A binder to this site on enamine/imine deaminase faced a mixed chemical problem. A loop presented aromatic rings beside exposed backbone, while the neighbouring helical surface interleaved methionine and alanine with charged side chains. Covering both meant burying nonpolar surface without stranding the polar groups around it.

The target sequence was: MAKSFDPSDLWSPFGAFSQAVIVGEGKTIYLKGQVSLGPDGEVVGEGDMAAQVAQVLKNISCVLDAMGGRMSDIVSLQQFTSDIQAFMRCAEIRSRFFDAPYPVTTTLEISSLYDARLLVEITAIAEIPVSRFVMPDAALEKHQ

The starting design, a 92-residue helical minibinder, was: GLNITVSELIRAFEEASDGKYTMSEDGAKELIEILKANEGASREKLQNIFNEYLMAYLMSDDGVDPASMDGEDFNSLINMMKRAFDAVMAYR

Predicted starting complex, target first:
């Protein structure tokens, strides 16, 4: 099980993040950066940062669920947004998906995502405990 | 439930910052609404929500630039936000 660590000689976290996460021997999962696209590839929540953050986190949850993972298995988030002020104000939305211990995070404002209607992209790394990890059926189809 | 007025929040924030920072009525109203909407959350979650909103507000409206702060100034800012949160939550 991954463990969070905030050194006493470093500045204190002021939000839902940890200074370090120490991984164990679970299954490491690198997720593709998620954006606010629904199942049919349509942009969800155009002009609405809160709606887009919620959709991005739901997409991440969807990937993890398929492998027996949970949002609490996330160890690292890279968060890219075209409007950092609006993104930071979405802390209440993000709080619905995370509890302590928190992942490490990097948050950056960028000029734009590949589609200007998309306001945020979040790339996650997770470690799913071996006791819960399930190889998804689609990955197994390559061996049948 | 949270029983704080806009004026009380603004004063709590000004006192926590020793008068260094101010908050607009619109900012205070929005923050109160966010905190009330999340009253069922743990104190830790409420602290994180409060801090992240306040940091965004300070950067946008009070000209705070974290990139220009040394470590002592940044820790002072974090401690001020914690004091402000405690003062606001005392109205529950």
């Amino acid at each position: 099980m991954a463990k969070s660590f905030d050194p006493s000689d470093l500045w204190s976290p002021f939000g839902a993040f940890s200074q370090a996460v120490i991984v164990g021997e679970g299954k490491t999962i690198y997720l593709k950066g998620q954006v606010s696209l629904g199942p049919d590839g349509e942009v969800v929540g155009e002009g609405d940062m809160a709606a887009q953050v919620a959709q991005v986190l739901k997409n991440i949850s969807c990937v993890l669920d398929a492998m027996g993972g949970r949002m609490s298995d996330i160890v690292s988030l890279q968060q890219f947004t075209s409007d950092i002020q609006a993104f930071m104000r979405c802390a209440e939305i993000r709080s619905r998906f995370f509890d302590a211990p928190y992942p490490v995070t990097t948050t950056l404002e960028i000029s734009s995502l590949y589609d200007a209607r998309l306001l945020v992209e979040i790339t996650a790394i997770a470690e799913i405990p071996v006791s819960r990890f399930v190889m998804p059926d689609a990955a197994l189809e390559k061996h049948q | 439930g949270l029983n704080i007025t806009v004026s009380e929040l603004i004063r709590a924030f000004e006192e926590a910052s020793d008068g260094k920072y101010t908050m607009s009525e619109d900012g205070a109203k929005e923050l109160i609404e966010i905190l009330k909407a999340n009253e069922g959350a743990s104190r830790e979650k409420l602290q994180n929500i409060f801090n992240e909103y306040l940091m965004a507000y300070l950067m946008s409206d009070d000209g705070v630039d974290p990139a220009s702060m040394d470590g002592e100034d940044f820790n002072s800012l974090i401690n001020m936000m914690k004091r402000a949160f405690d003062a606001v939550m005392a109205y529950r």

All structures and binding effects here were predicted by computation, and none was measured. Each variant was compared with its parent, the best design up to that point.

## Position 34

Following Ile34→Ser, the complex showed essentially unchanged predicted binding. The isoleucine, on binder helix 2, had rested against target Glu92, and serine still reached that residue. This contact apparently did not need a large hydrophobic side chain. The starting design remained the parent.

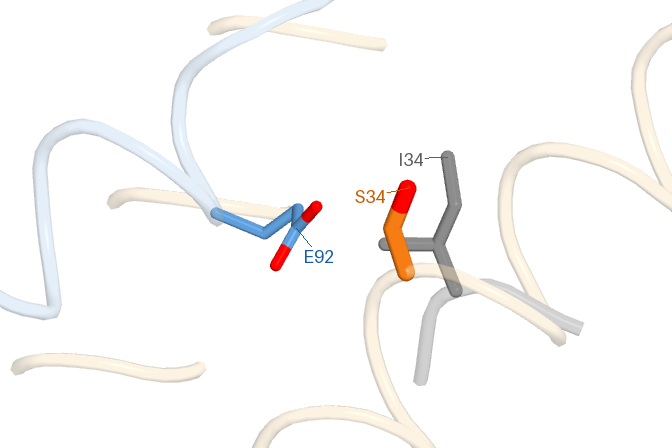
Ile34→Ser is shown beside target Glu92, with the old side chain in gray, the new one in orange and the target in blue. These views use one predicted model apiece and draw its polar contacts as dashes; only those that persist from model to model count as bonds in the text.

## Position 78

I'd call Ile78→Lys neutral for predicted binding, and it was not kept. On helix 4, isoleucine had lain against target Phe14, whereas lysine met target Pro13 and hydrogen-bonded to its backbone and to Ser12. Binder Met55 and Ser60 lost their contacts with target Met88 and Gln85, so gains and losses may have cancelled.

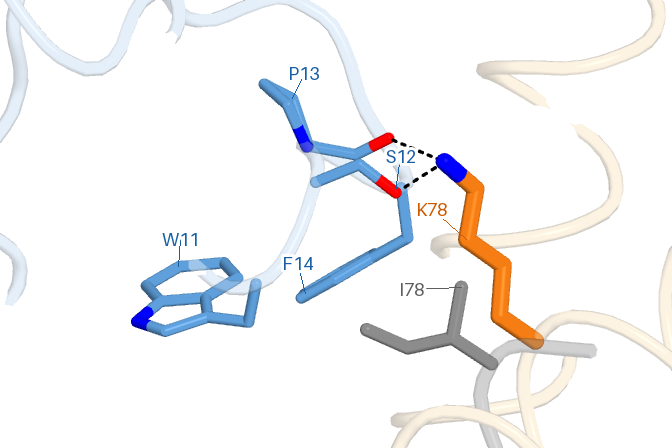
Ile78→Lys is shown with target Trp11, Ser12, Pro13 and Phe14.

## Position 52

For binding to the target, Glu52→Ile was predicted to be highly beneficial. The glutamate, on helix 3, had touched target Gly15 and Ala91, hydrogen-bonded to the Ala16 backbone and formed a salt bridge with Arg94. Isoleucine gave up both polar interactions, kept the packing and extended it to target Phe14 and Met88. Elsewhere, binder Glu30 and Asp61 gained salt bridges to target Arg89, and binder Ala56 a backbone hydrogen bond to target Gln85.

My reading is that stripping water from a carboxylate in this largely nonpolar spot cost more than its partners repaid. This variant became the parent.

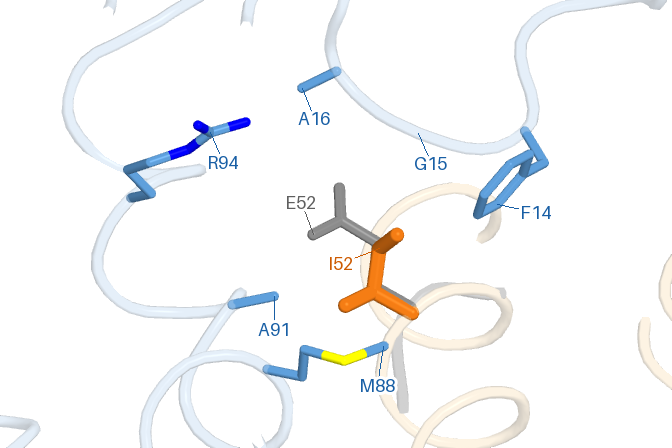
Glu52→Ile is shown among target Phe14, Gly15, Ala16, Met88, Ala91 and Arg94.

## Positions 51 and 52

Following Asn51→Tyr + Ile52→Arg, modelled binding was severely impaired, and the parent stood. Binder Asn51 had lain against target Phe14 and hydrogen-bonded to its backbone. The variant could not be placed reliably, so its contacts were unknown. Either losing that bond or forcing a long, charged side chain into the isoleucine's nonpolar seat could have been responsible.

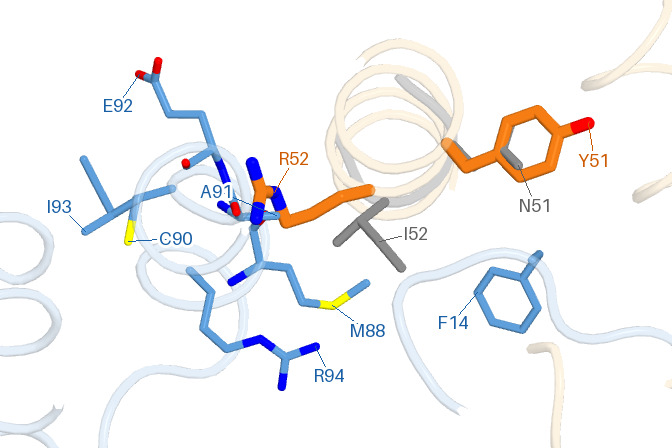
Asn51→Tyr + Ile52→Arg is laid onto the parent's pose, near target Phe14, Met88, Ala91 and Arg94.

## Positions 51 and 59

I'd call Asn51→Val + Met59→Lys a heavy loser for predicted binding, and it was dropped. Again, no trustworthy binding arrangement emerged. Valine had no side-chain group to bond with the backbone of target Phe14, and lysine put a charge where methionine had covered target Met88. The two effects could not be separated.

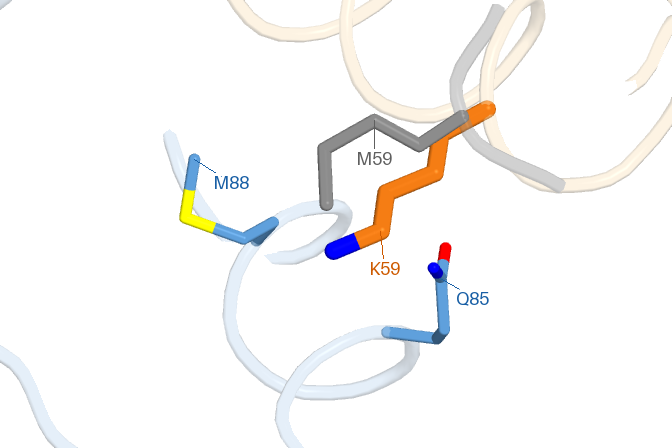
Met59→Lys is shown with target Gln85 and Met88.

## Aspartate at 51

For binding to the target, Asn51→Asp was predicted to be strongly detrimental. Aspartate still touched target Phe14 but lost the hydrogen bond to its backbone. Binder Asn38 and Lys45 also lost contacts, although Glu44 gained a hydrogen bond to target Tyr102. Aspartate has nearly the shape of asparagine but carries a charge and lacks the amide donor, which suggested that this position needed a neutral hydrogen-bond donor. Asn51 stayed.

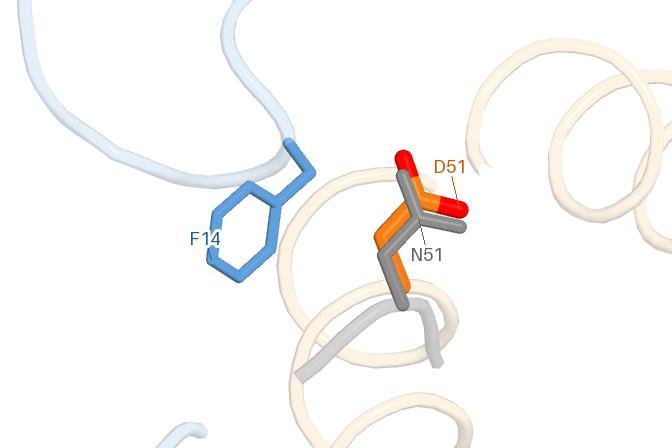
Asn51→Asp is shown against target Phe14.

## Position 57

Following Tyr57→Ile, the complex showed improved predicted binding, and the substitution was carried forward. Both side chains only grazed target Arg89, so the direct contacts did not explain the gain. The effect may have been indirect: binder Glu30 settled against that arginine, binder Tyr53 hydrogen-bonded to its backbone, and binder Asn38 packed against target Glu92, although the salt bridge from binder Asp61 disappeared.

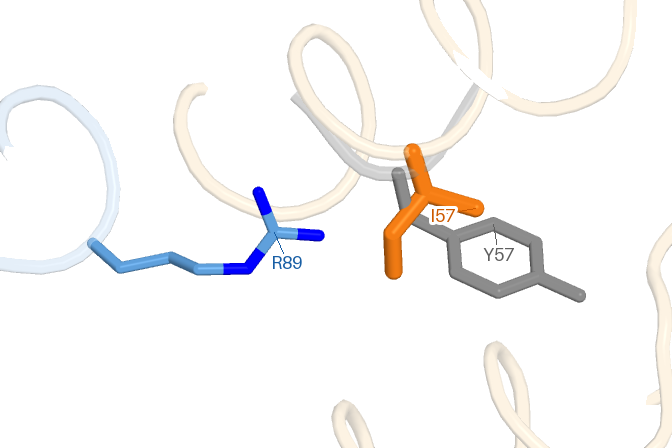
Tyr57→Ile is shown near target Arg89.

## Positions 60 and 75

I'd call Ser60→Gln + Asn75→Gln a winner for predicted binding. The original residues had only brushed target Gln85 and Trp11, respectively. Gln60 now lay against target Gln85 and hydrogen-bonded to Arg89, while Gln75 bonded to both the backbone and side chain of target Ser12. Binder Lys82 also gained a bond to that serine.

The longer side chains probably reached partners that the shorter ones could not, though neither substitution could be credited alone. Both passed into the new parent.

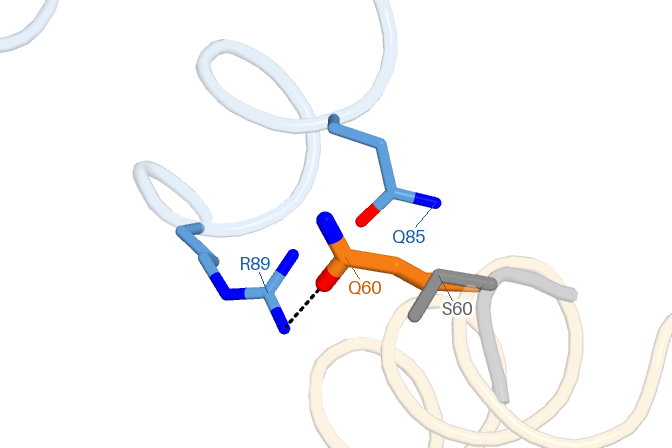
Ser60→Gln is shown with target Gln85 and Arg89.

## Positions 30 and 60

For computed binding, Glu30→Leu + Gln60→Met was very detrimental, and the pair was discarded. Leucine still touched target Arg89 and methionine still touched target Gln85, but the salt bridge and hydrogen bond to the arginine were gone, as was the bond from binder Lys82 to target Ser12. Packing alone seemed a poor replacement for polar partners around a guanidinium group.

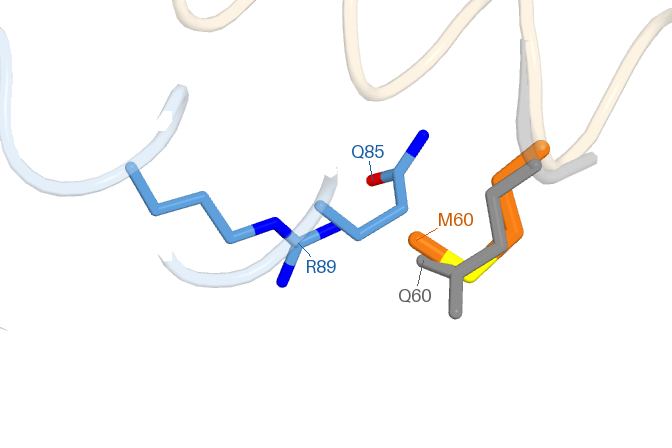
Gln60→Met is shown beside target Gln85 and Arg89.

## Position 30

Following Glu30→Lys, predicted binding was impaired, so the glutamate stayed. Lysine made no lasting target contact, plausibly because it was repelled by target Arg89, the glutamate's former partner. Binder Tyr53 and Lys82 lost contacts too. Together with the preceding variant, this argued for a negative charge here.

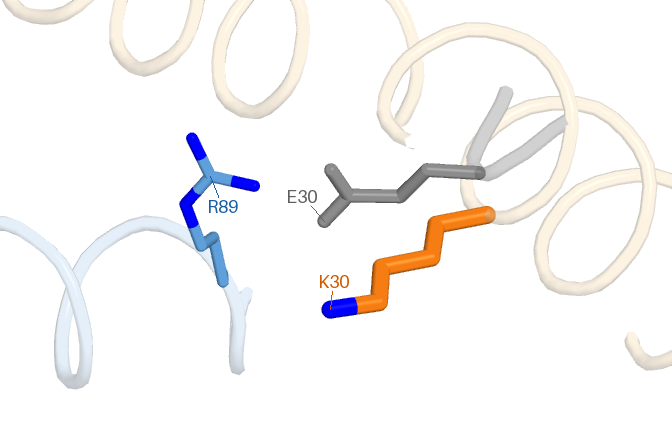
Glu30→Lys is shown with target Arg89.

## Positions 53 and 74

I'd call Tyr53→Phe + Phe74→Ser a loser for modelled binding by a wide margin. Without the hydroxyl, residue 53 still lay against target Arg89 but lost the bond to its backbone and the contact with Ala91. Serine at 74 abandoned the aromatic packing against target Trp11 and Phe14. Both parts of the site were affected, so I could not apportion the damage. Neither substitution was kept.

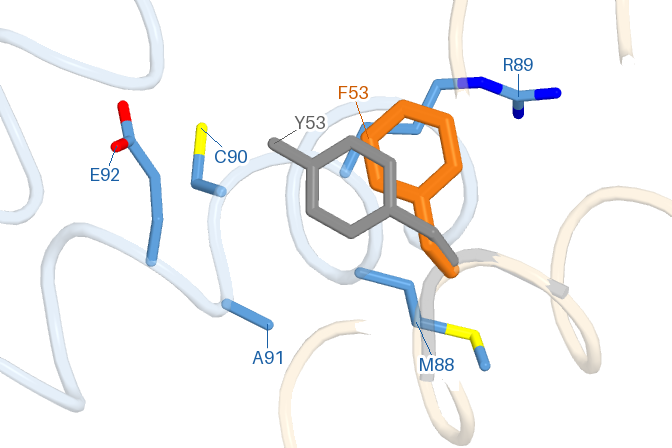
Tyr53→Phe is shown along target Met88 through Glu92.

## Leucine at 51

For binding to the target, Asn51→Leu was predicted to be severely detrimental, and it was rejected. The complex had no dependable geometry to inspect. Leucine is close to asparagine in size and is uncharged, so the charge of aspartate could not be the whole story at this position. The likelier common cause was the missing hydrogen bond to the backbone of target Phe14.

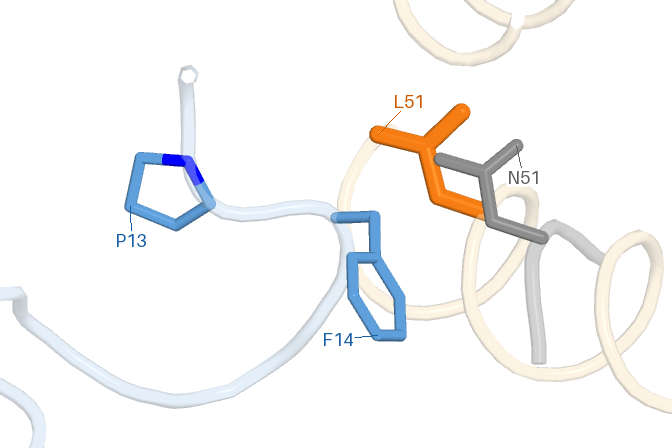
Asn51→Leu is shown with target Pro13 and Phe14.

## Position 8

Following Glu8→Asp, computed binding was about the same, and the parent was retained. Neither side chain on helix 1 engaged the target consistently, so shortening it while keeping the charge presumably mattered little.

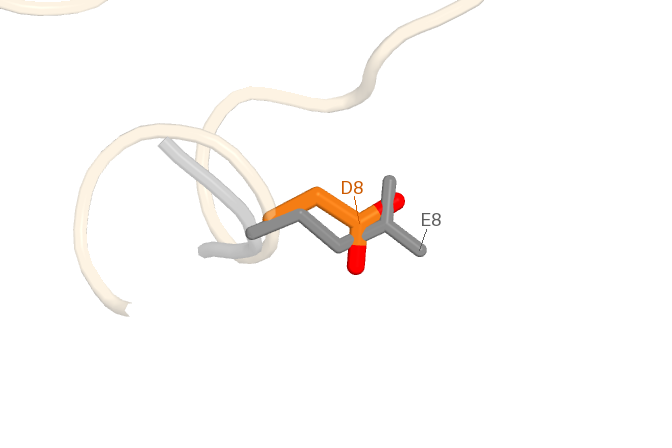
Glu8→Asp is shown with no target residue close enough to draw.

## Position 56

I'd call Ala56→Gly a loser for predicted binding. The backbone hydrogen bond to target Gln85 survived, but the packing against target Met88 went with the methyl group, and binder Gln60 lost its bond to target Arg89. Glycine may also have loosened helix 3. Alanine stayed.

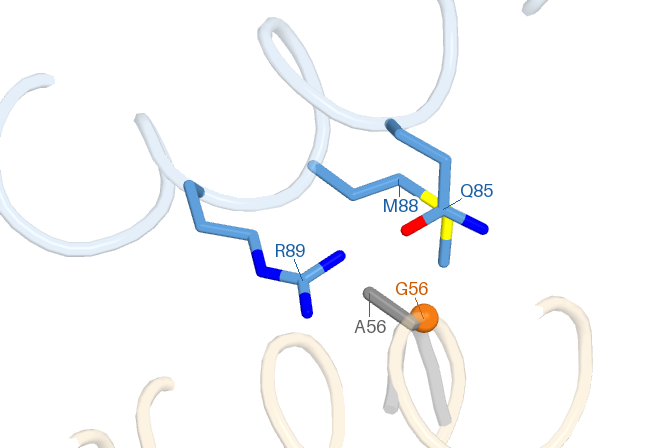
Ala56→Gly is shown near target Gln85, Met88 and Arg89.

## Positions 48 and 74

For modelled binding, Asn48→Met + Phe74→Trp was detrimental, and neither was adopted. Asparagine had touched target Gly15 and hydrogen-bonded to Tyr102; methionine spread over both and Ala16 but lacked the bond. Tryptophan held target Phe14 but lost Trp11. Binder Glu44, Ile52 and Gln75 each shed a contact, hinting that added bulk at one or both positions disturbed the fit.

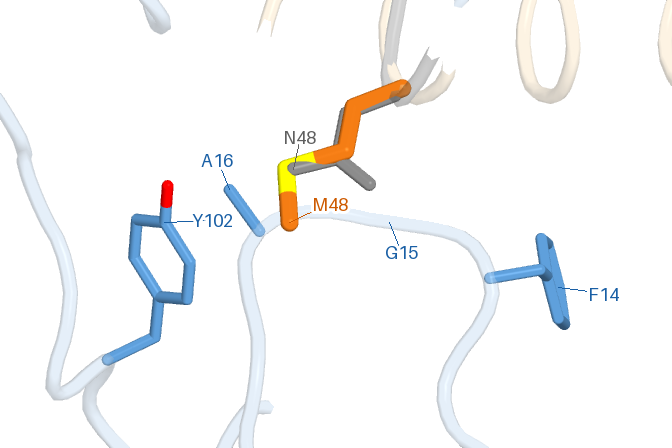
Asn48→Met is shown among target Phe14, Gly15, Ala16 and Tyr102.

## Position 53

Following Tyr53→His, the complex showed much the same predicted binding, and tyrosine was retained. Histidine lost the contact with target Ala91 but preserved both the packing against target Arg89 and the bond to its backbone. A ring able to donate a hydrogen bond appeared sufficient.

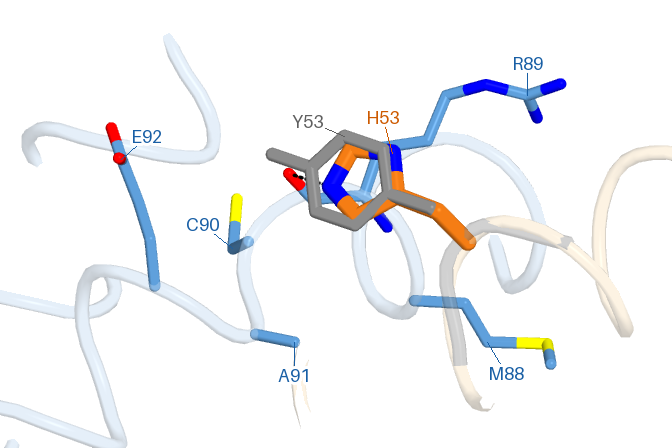
Tyr53→His is shown along target Met88 through Glu92.

## What this target wants

The best design combined Glu52→Ile + Tyr57→Ile + Ser60→Gln + Asn75→Gln. It was predicted to bind far better than the start, with a confidently modelled interface.

Its sequence was: GLNITVSELIRAFEEASDGKYTMSEDGAKELIEILKANEGASREKLQNIFNIYLMAILMQDDGVDPASMDGEDFQSLINMMKRAFDAVMAYR

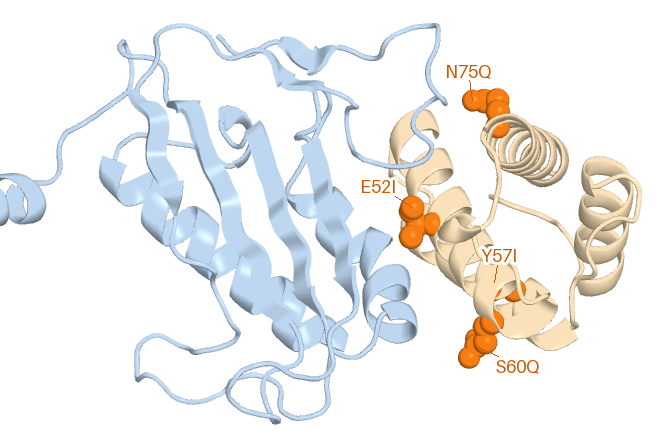
The final complex is shown with the target in pale blue, the binder in pale orange and the side chains that differ from the start as orange spheres.

The predictions favored a nonpolar centre on binder helix 3, with Ile52 spanning target Phe14, Gly15, Met88 and Ala91, and binder Met55, Ala56 and Met59 covering the same methionine. Beside this centre they strongly favored Asn51, whose amide bonded to the target loop's backbone. On helix 4, Phe74 lay against target Trp11 and Phe14, although it was never varied alone.

Around the edge, the preference was for matched polar groups. Target Arg89 was best served by an acid at binder position 30, a hydrogen-bonding ring at 53 and glutamine at 60, the last favored jointly with a glutamine at 75 that reached target Ser12. Isoleucine was preferred to tyrosine at 57 for unclear reasons, while positions 8, 34 and 78 tolerated the substitutions tried.

The predictions argued against charge at 52, replacing Asn51, lysine at 30 and glycine at 56. With less certainty, since those substitutions came in pairs, they also argued against exchanging the edge's hydrogen bonds for hydrophobic contact.